# Mutations in a minibinder against a putative bacteriophage protein

The target was a putative bacteriophage protein from Acetobacteraceae, possibly a single domain of it.

Target sequence: MPMLDVSDLLDDPDFCQTIVVTRMQDGTDGRGEATVEKTTFEFHGVVVPITSQELLRLPDAERLSGGISLYSRFNLLAGDGALSADEIIANNKTYTVVSVDDWGAFGAGFSVARCALLALQNED

Starting binder sequence: SKMKRFMKIMKKTKKRFINMIKDMAKEQGISVKEAIKKYKDKLIKLSEPLMDLFKAVFLRILNN

Predicted structure:
Amino acid sequence: MPMLDVSDLLDDPDFCQTIVVTRMQDGTDGRGEATVEKTTFEFHGVVVPITSQELLRLPDAERLSGGISLYSRFNLLAGDGALSADEIIANNKTYTVVSVDDWGAFGAGFSVARCALLALQNED
Amino acid sequence: SKMKRFMKIMKKTKKRFINMIKDMAKEQGISVKEAIKKYKDKLIKLSEPLMDLFKAVFLRILNN
């Protein structure tokens, strides 16, 4: 039995929202031309805006301004090795995963991802 | 209601947290009071993200 199971919160759409994640992998086609393969996953999570007070305590404050904290049971990638950082679509905005704190090692069955806002066609 | 279900789950999770401390005490052969003192910093570090999650869910229920 997991010690601190939170699946009754993080797997229930009454308490969380559907999050779409895109995971990208570079490749080549049969003609040797560069391609990008996209894999899409859906999961449930809770989205919290990162406040300016929280940014004072985070090492990547400039990257995370306007970003979110995403609470979930899904294994998100911050971009290491052969895979790019996951891209998150939440509340009609796109984010990239900067860091993931996996609390499973302490018996909490969830992780917290800090995600930076991608500024696509922001015209204010 | 969603709020009533959430409150039930929070109480259940709090109970699971207490049981975790009891299990740690049993594994180490010490009292619960001694386990809390020994693992205080780790328990605080675990409790902070848990409380943030509860707050986030609570606000989501209030805002739909």
């Amino acid at each position: 039995m997991p010690m601190l199971d939170v699946s009754d919160l993080l797997d229930d759409p009454d308490f969380c929202q559907t999050i779409v994640v895109t995971r990208m992998q570079d490749g080549t086609d049969g003609r040797g031309e560069a391609t990008v393969e996209k894999t899409t996953f859906e999961f449930h999570g809770v989205v919290v805006p990162i406040t300016s007070q929280e940014l004072l305590r985070l090492p990547d404050a400039e990257r995370l301004s306007g970003g979110i904290s995403l609470y979930s049971r899904f294994n998100l990638l911050a971009g290491d090795g052969a895979l790019s950082a996951d891209e998150i679509i939440a509340n009609n905005k796109t984010y990239t995963v900067v860091s993931v704190d996996d609390w499973g090692a302490f018996g909490a069955g969830f992780s917290v991802a800090r995600c930076a806002l991608l500024a696509l066609q922001n015209e204010d | 209601s969603k709020m009533k279900r959430f409150m039930k789950i929070m109480k259940k999770t709090k109970k699971r947290f207490i049981n975790m401390i009891k299990d740690m005490a049993k594994e180490q052969g010490i009292s619960v009071k001694e386990a809390i003192k020994k693992y205080k910093d780790k328990l605080i570090k675990l409790s902070e993200p848990l409380m943030d999650l509860f707050k986030a869910v609570f606000l989501r229920i209030l805002n739909n």

All structures and outcomes described here were predicted by computation, and none was measured.

## Trial 1: F54L

F54, in the binder's second helix, lay against target L9. Replacing it with leucine made no appreciable difference to the calculation, and the starting design remained the current lead. Leucine only grazed L9, suggesting that close contact from this position was dispensable.

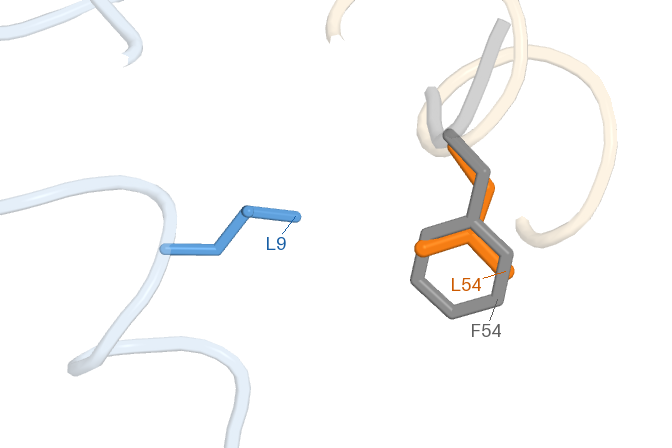
F54L beside target L9, with the old side chain in gray, the new one in orange and target residues in blue. These views use one predicted model apiece and draw its polar contacts as dashes; the text goes by what most predictions agree on, which may be fewer bonds.

## Trial 2: A56H

A56, also in the second helix, lightly brushed the target's strand residues V46 and V48. The calculation was indifferent to histidine here, and the mutation was set aside. Histidine rested on V48 and hydrogen-bonded to the backbone of target V47, but contacts elsewhere were both made and broken, perhaps canceling any benefit.

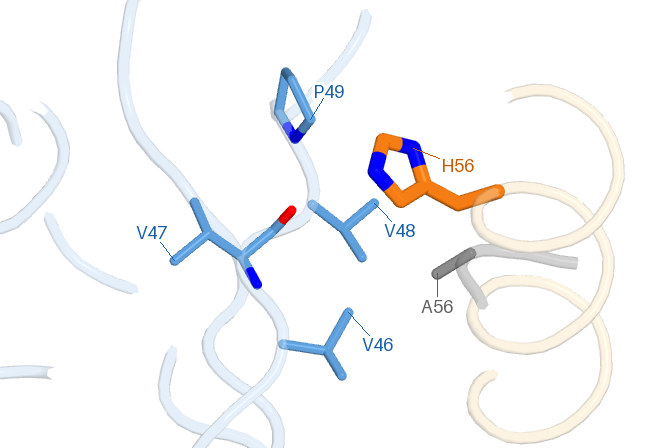
A56H with target V46, V47, V48 and P49.

## Trial 3: F6L

In the binder's first helix, F6 covered target L9 and F15. F6L brought neither a predicted gain nor a loss and was not kept. Leucine reached only F15, while binder L53 and V57 picked up contact with L9, which may have compensated.

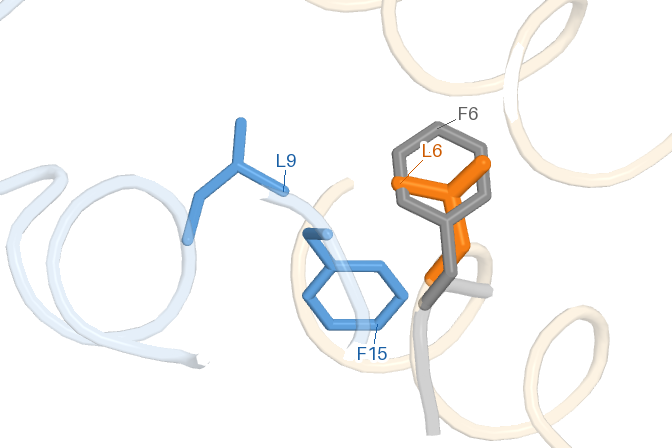
F6L with target L9 and F15.

## Trial 4: P49E

Binder P49, within the second helix, sat against target W103 and F110. Glutamate gave a predicted gain, and this variant became the current lead. E49 retained both aromatic contacts, reached target V112, and formed a hydrogen bond to Y71 and a salt bridge with R114. These polar partners probably outweighed the nearby negative charge of target D101. Removing proline may also have relaxed the helix, and binder M20, M24 and Y39 now met target F106.

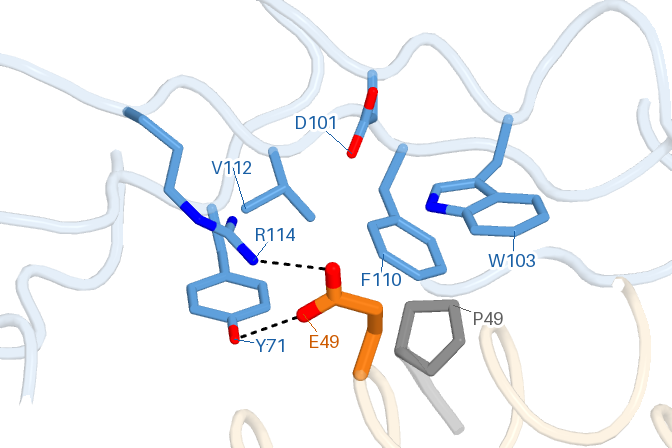
P49E among target Y71, D101, W103, F110, V112 and R114.

## Trial 5: R16D

From the first helix, R16 formed a salt bridge with target D8 and a hydrogen bond to the backbone of D5. Aspartate was disfavored by the calculation and discarded. It touched target L4 but preserved neither interaction, and binder E49 lost its bond to target Y71. A short acidic side chain was probably a poor match for this acidic stretch.

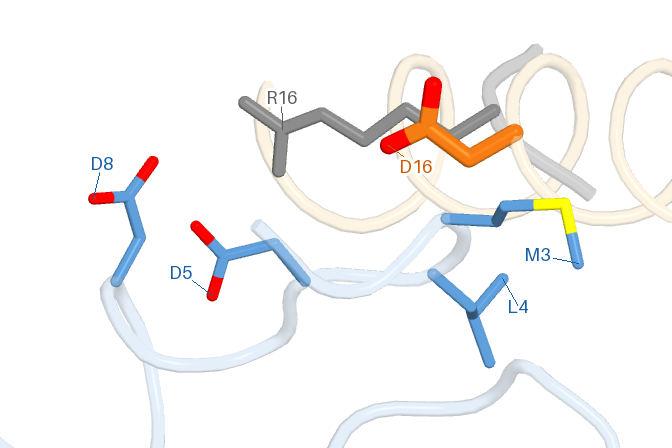
R16D with target M3, L4, D5 and D8.

## Trial 6: F6L

F6L was tried again, now on the lead carrying E49, where F6 still spanned target L9 and F15. This time the result was a predicted loss, so phenylalanine stayed. Leucine again contacted only F15, but binder I9 also lost target L9, and E49 lost its bond to target Y71. Tolerance of the smaller side chain apparently depended on how the rest of the interface settled.

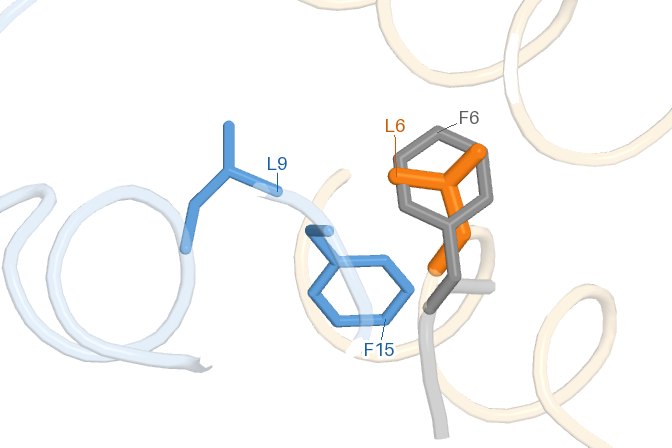
F6L on the E49 design, with target L9 and F15.

## Trial 7: M20F

M20, in the binder's first helix, lay against target M3 and F106. With phenylalanine, the predicted outcome was essentially unchanged, as was the current lead. The ring kept both partners and added target L4 and G107. The site seemed to have room for an aromatic group without rewarding the extra contact.

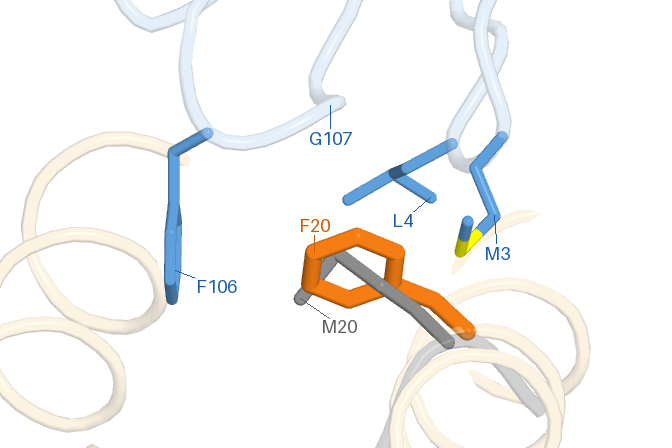
M20F with target M3, L4, F106 and G107.

## Trial 8: F6M

Methionine was next placed at binder position 6, where phenylalanine touched target L9 and F15. The calculation disfavored it, and it was dropped. Like leucine, it held F15 but missed L9, suggesting that the current lead benefited from a ring broad enough to cover both.

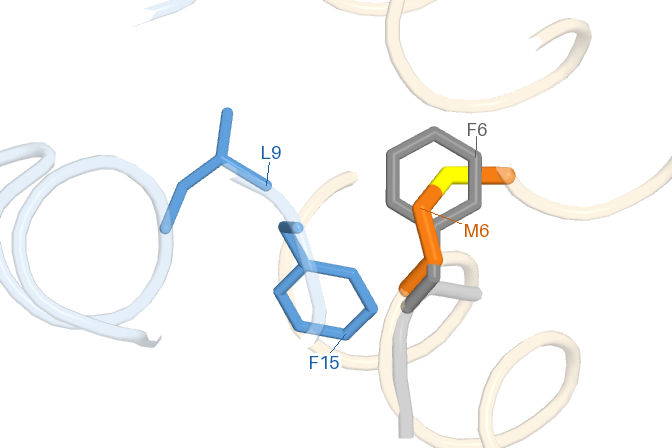
F6M with target L9 and F15.

## Trial 9: R60N

Near the end of the second helix, R60 lay along target F15 and C16, hydrogen-bonding to their backbones and to Q17. Asparagine proved neutral in the calculation and was not adopted. It made no persistent contact with the target, so the arginine's bonds seemed to contribute little, perhaps because water could replace them.

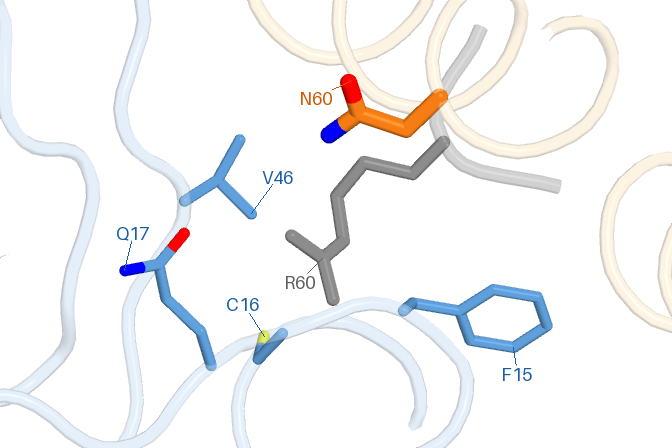
R60N with target F15, C16, Q17 and V46.

## Trial 10: T13Q

T13, in the first helix, was in marginal contact with target L4 and V6. Glutamine produced a large predicted loss and was rejected. It pressed more closely on both residues and bonded to the backbone of target D5, but binder L43 and L46 lost target F106, and E49 lost its bond to Y71. The longer side chain may have shifted the binder, trading distant contacts for local ones.

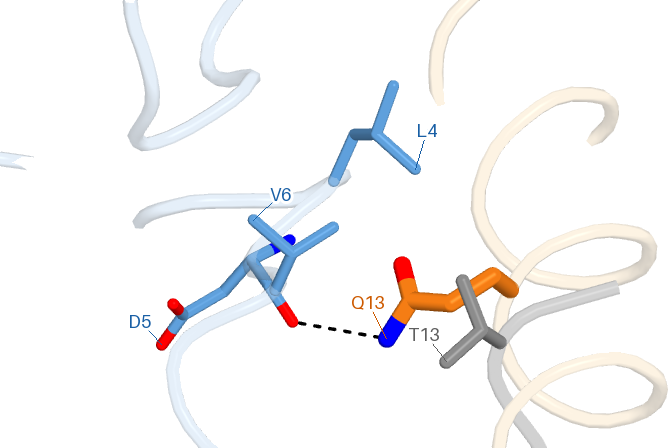
T13Q with target L4, D5 and V6.

## Trial 11: R60Q

R60Q replaced the binder arginine that bonded to target F15, C16 and Q17. No clear predicted gain or loss followed, and the current lead stood. Glutamine only skimmed target D14 and F15, supporting the inference from R60N that these hydrogen bonds were expendable.

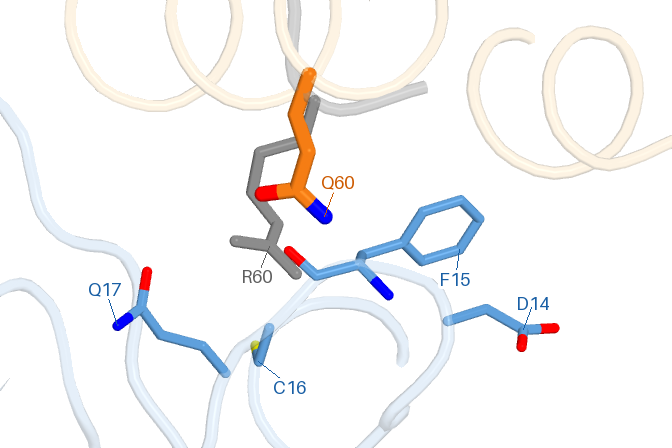
R60Q with target D14, F15, C16 and Q17.

## Trial 12: K45S

K45, in the second helix, paired with target D101 and leaned on W103. The calculation treated serine as about equivalent, and lysine was retained. Serine kept the W103 contact without the salt bridge, implying that this ion pair added little.

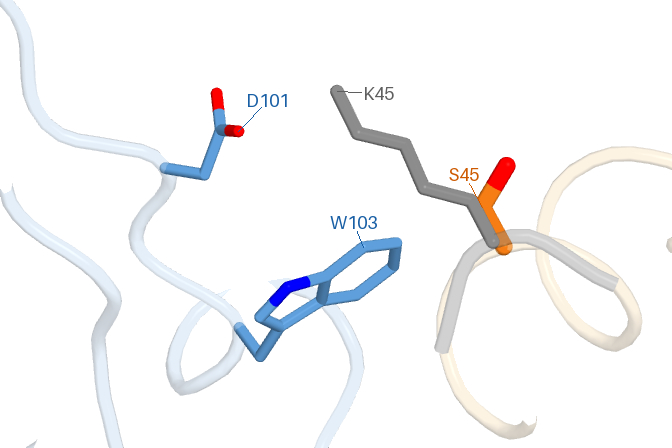
K45S with target D101 and W103.

## Trial 13: E49W

Binder E49 bonded to target Y71 and R114 while lying against W103, F110 and V112, close to D101. Tryptophan was strongly disfavored by the calculation, so glutamate remained. The ring contacted Y71, D101, W103 and V112, but the hydrogen bond and salt bridge vanished, as did the pairing of binder K45 with D101. Bulk apparently could not substitute for polar complementarity here.

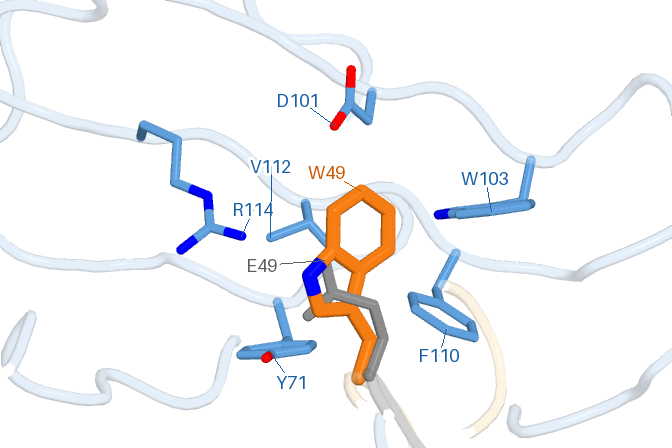
E49W among target Y71, D101, W103, F110, V112 and R114.

## Trial 14: T13S

Binder T13, which just reached target L4 and V6, was shortened to serine. A predicted loss resulted, and the mutation was not carried forward. Serine made the same faint contacts, so these did not explain the outcome. Elsewhere, binder R16 lost its salt bridge with target D8, and E49 exchanged its bond to Y71 for one to W103. Taken with T13Q, this suggested that threonine's size and shape helped seat the helix.

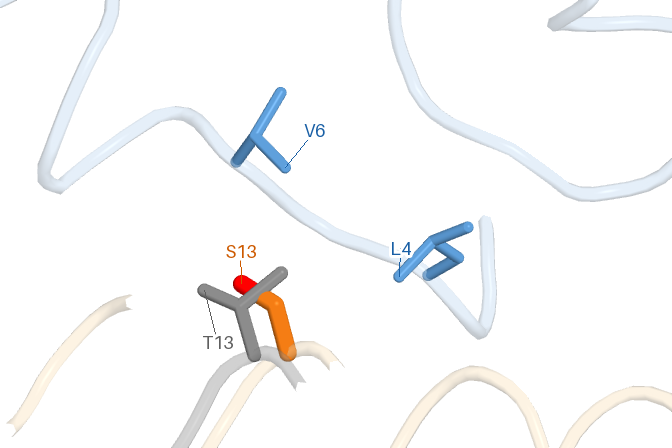
T13S with target L4 and V6.

## Trial 15: Y39V

Y39, in the binder's second helix, rested on target F106. The predicted loss with valine was large, and tyrosine was kept. Valine had no lasting target contact; binder L43 also lost F106, M20 lost target M3, and R16 lost its salt bridge with target D8. The tyrosine ring probably helped organize the hydrophobic cluster around F106, and valine's low helix propensity may have added to the cost.

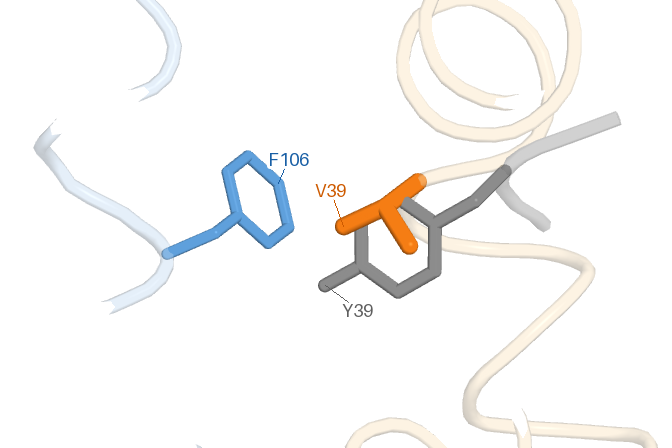
Y39V beside target F106.

## Trial 16: M20I

Isoleucine replaced binder M20, which bridged target M3 and F106. The calculation strongly disfavored the mutation, leaving the current lead in place. Isoleucine lost M3 and scarcely reached F106, while binder R16 lost its bonds to target D5 and D8. Since phenylalanine had been tolerated, the likely problem was isoleucine's shorter reach and β-branched shape.

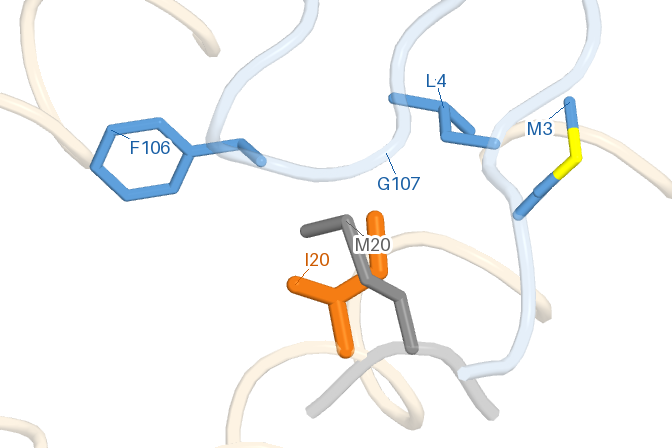
M20I with target M3, L4, F106 and G107.

## Trial 17: D52K

D52, in the second helix, sat near another acidic residue, target E54. Lysine was strongly favored by the calculation, and this variant became the current lead. K52 formed a salt bridge with E54, and binder E49 settled against target Y71, although it lost W103. Turning a repulsion into an attraction probably accounted for the gain, despite the positive charge of target R57 nearby.

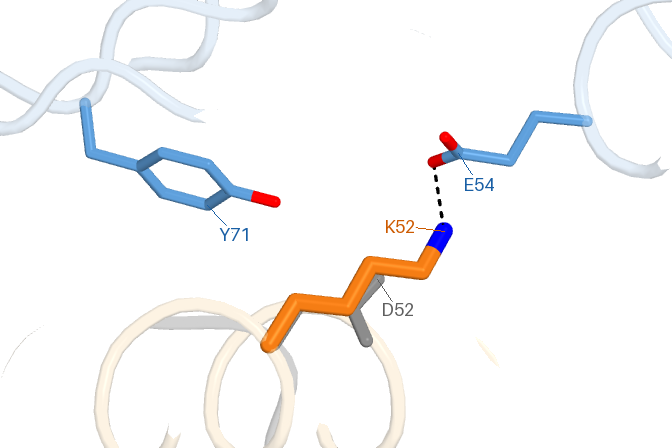
D52K with target E54 and Y71.

## Trial 18: R5W

Early in the first helix, R5 formed salt bridges with target D12 and D14 and lay against F15. Tryptophan led to a large predicted loss and was not retained. It contacted target D8, L9, D12 and F15, and binder K2 took over the salt bridges. However, binder F6 lost target L9 and F15, and I9 lost F15. The bulky ring probably displaced its neighbors from their hydrophobic patch, a cost that the substitute salt bridges did not offset.

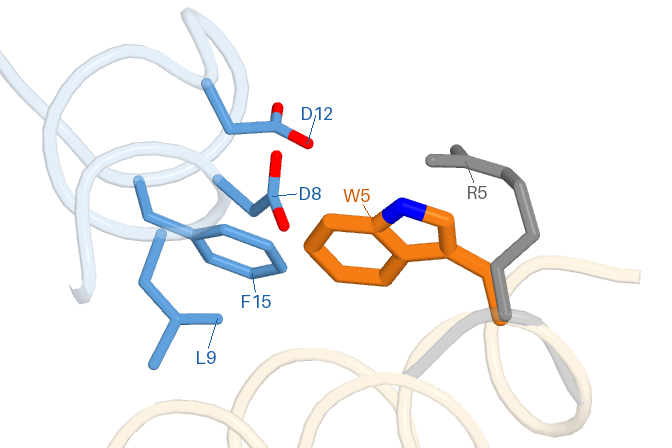
R5W with target D8, L9, D12 and F15, the old binder laid onto the new pose.

## The best design

The best design carried P49E/D52K. It showed a large predicted gain over the start, and its interface was modeled with confidence.

Final binder sequence: SKMKRFMKIMKKTKKRFINMIKDMAKEQGISVKEAIKKYKDKLIKLSEELMKLFKAVFLRILNN

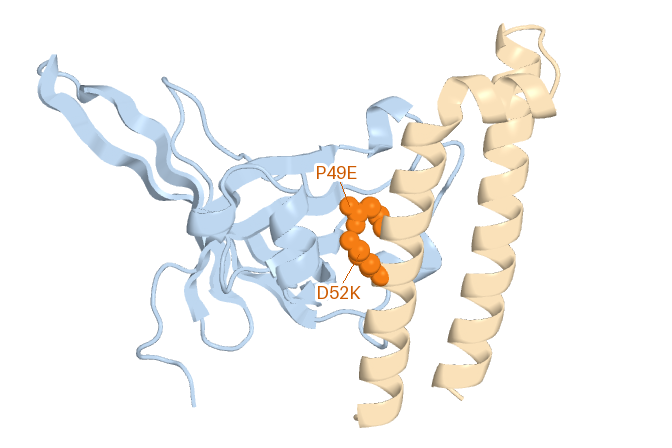
The whole final complex, with the target in pale blue, the binder in pale orange and the side chains that differ from the start as orange spheres.

## What the predictions favor against this target

The predictions favored matching charges along the binder's second helix: glutamate at position 49 for target Y71 and R114, and lysine at 52 for target E54. On the first helix, they favored keeping R5 and R16 opposite the target's acidic D8, D12 and D14.

Two hydrophobic patches also appeared to carry the interface. Target L9 and F15 were best covered by phenylalanine at binder position 6 once E49 was present. Target F106 was served by tyrosine at binder position 39 and by a long side chain, methionine or phenylalanine, at 20. At position 13, threonine was preferred to both glutamine and serine. Binder positions 45, 54, 56 and 60 tolerated the mutations tried, without predicted benefit.

The calculations argued against acidic residues at binder positions 16 and 52, tryptophan at 5 or 49, and short β-branched side chains at 20 or 39. Added local contact was a poor guide on its own, particularly when established contacts elsewhere were lost.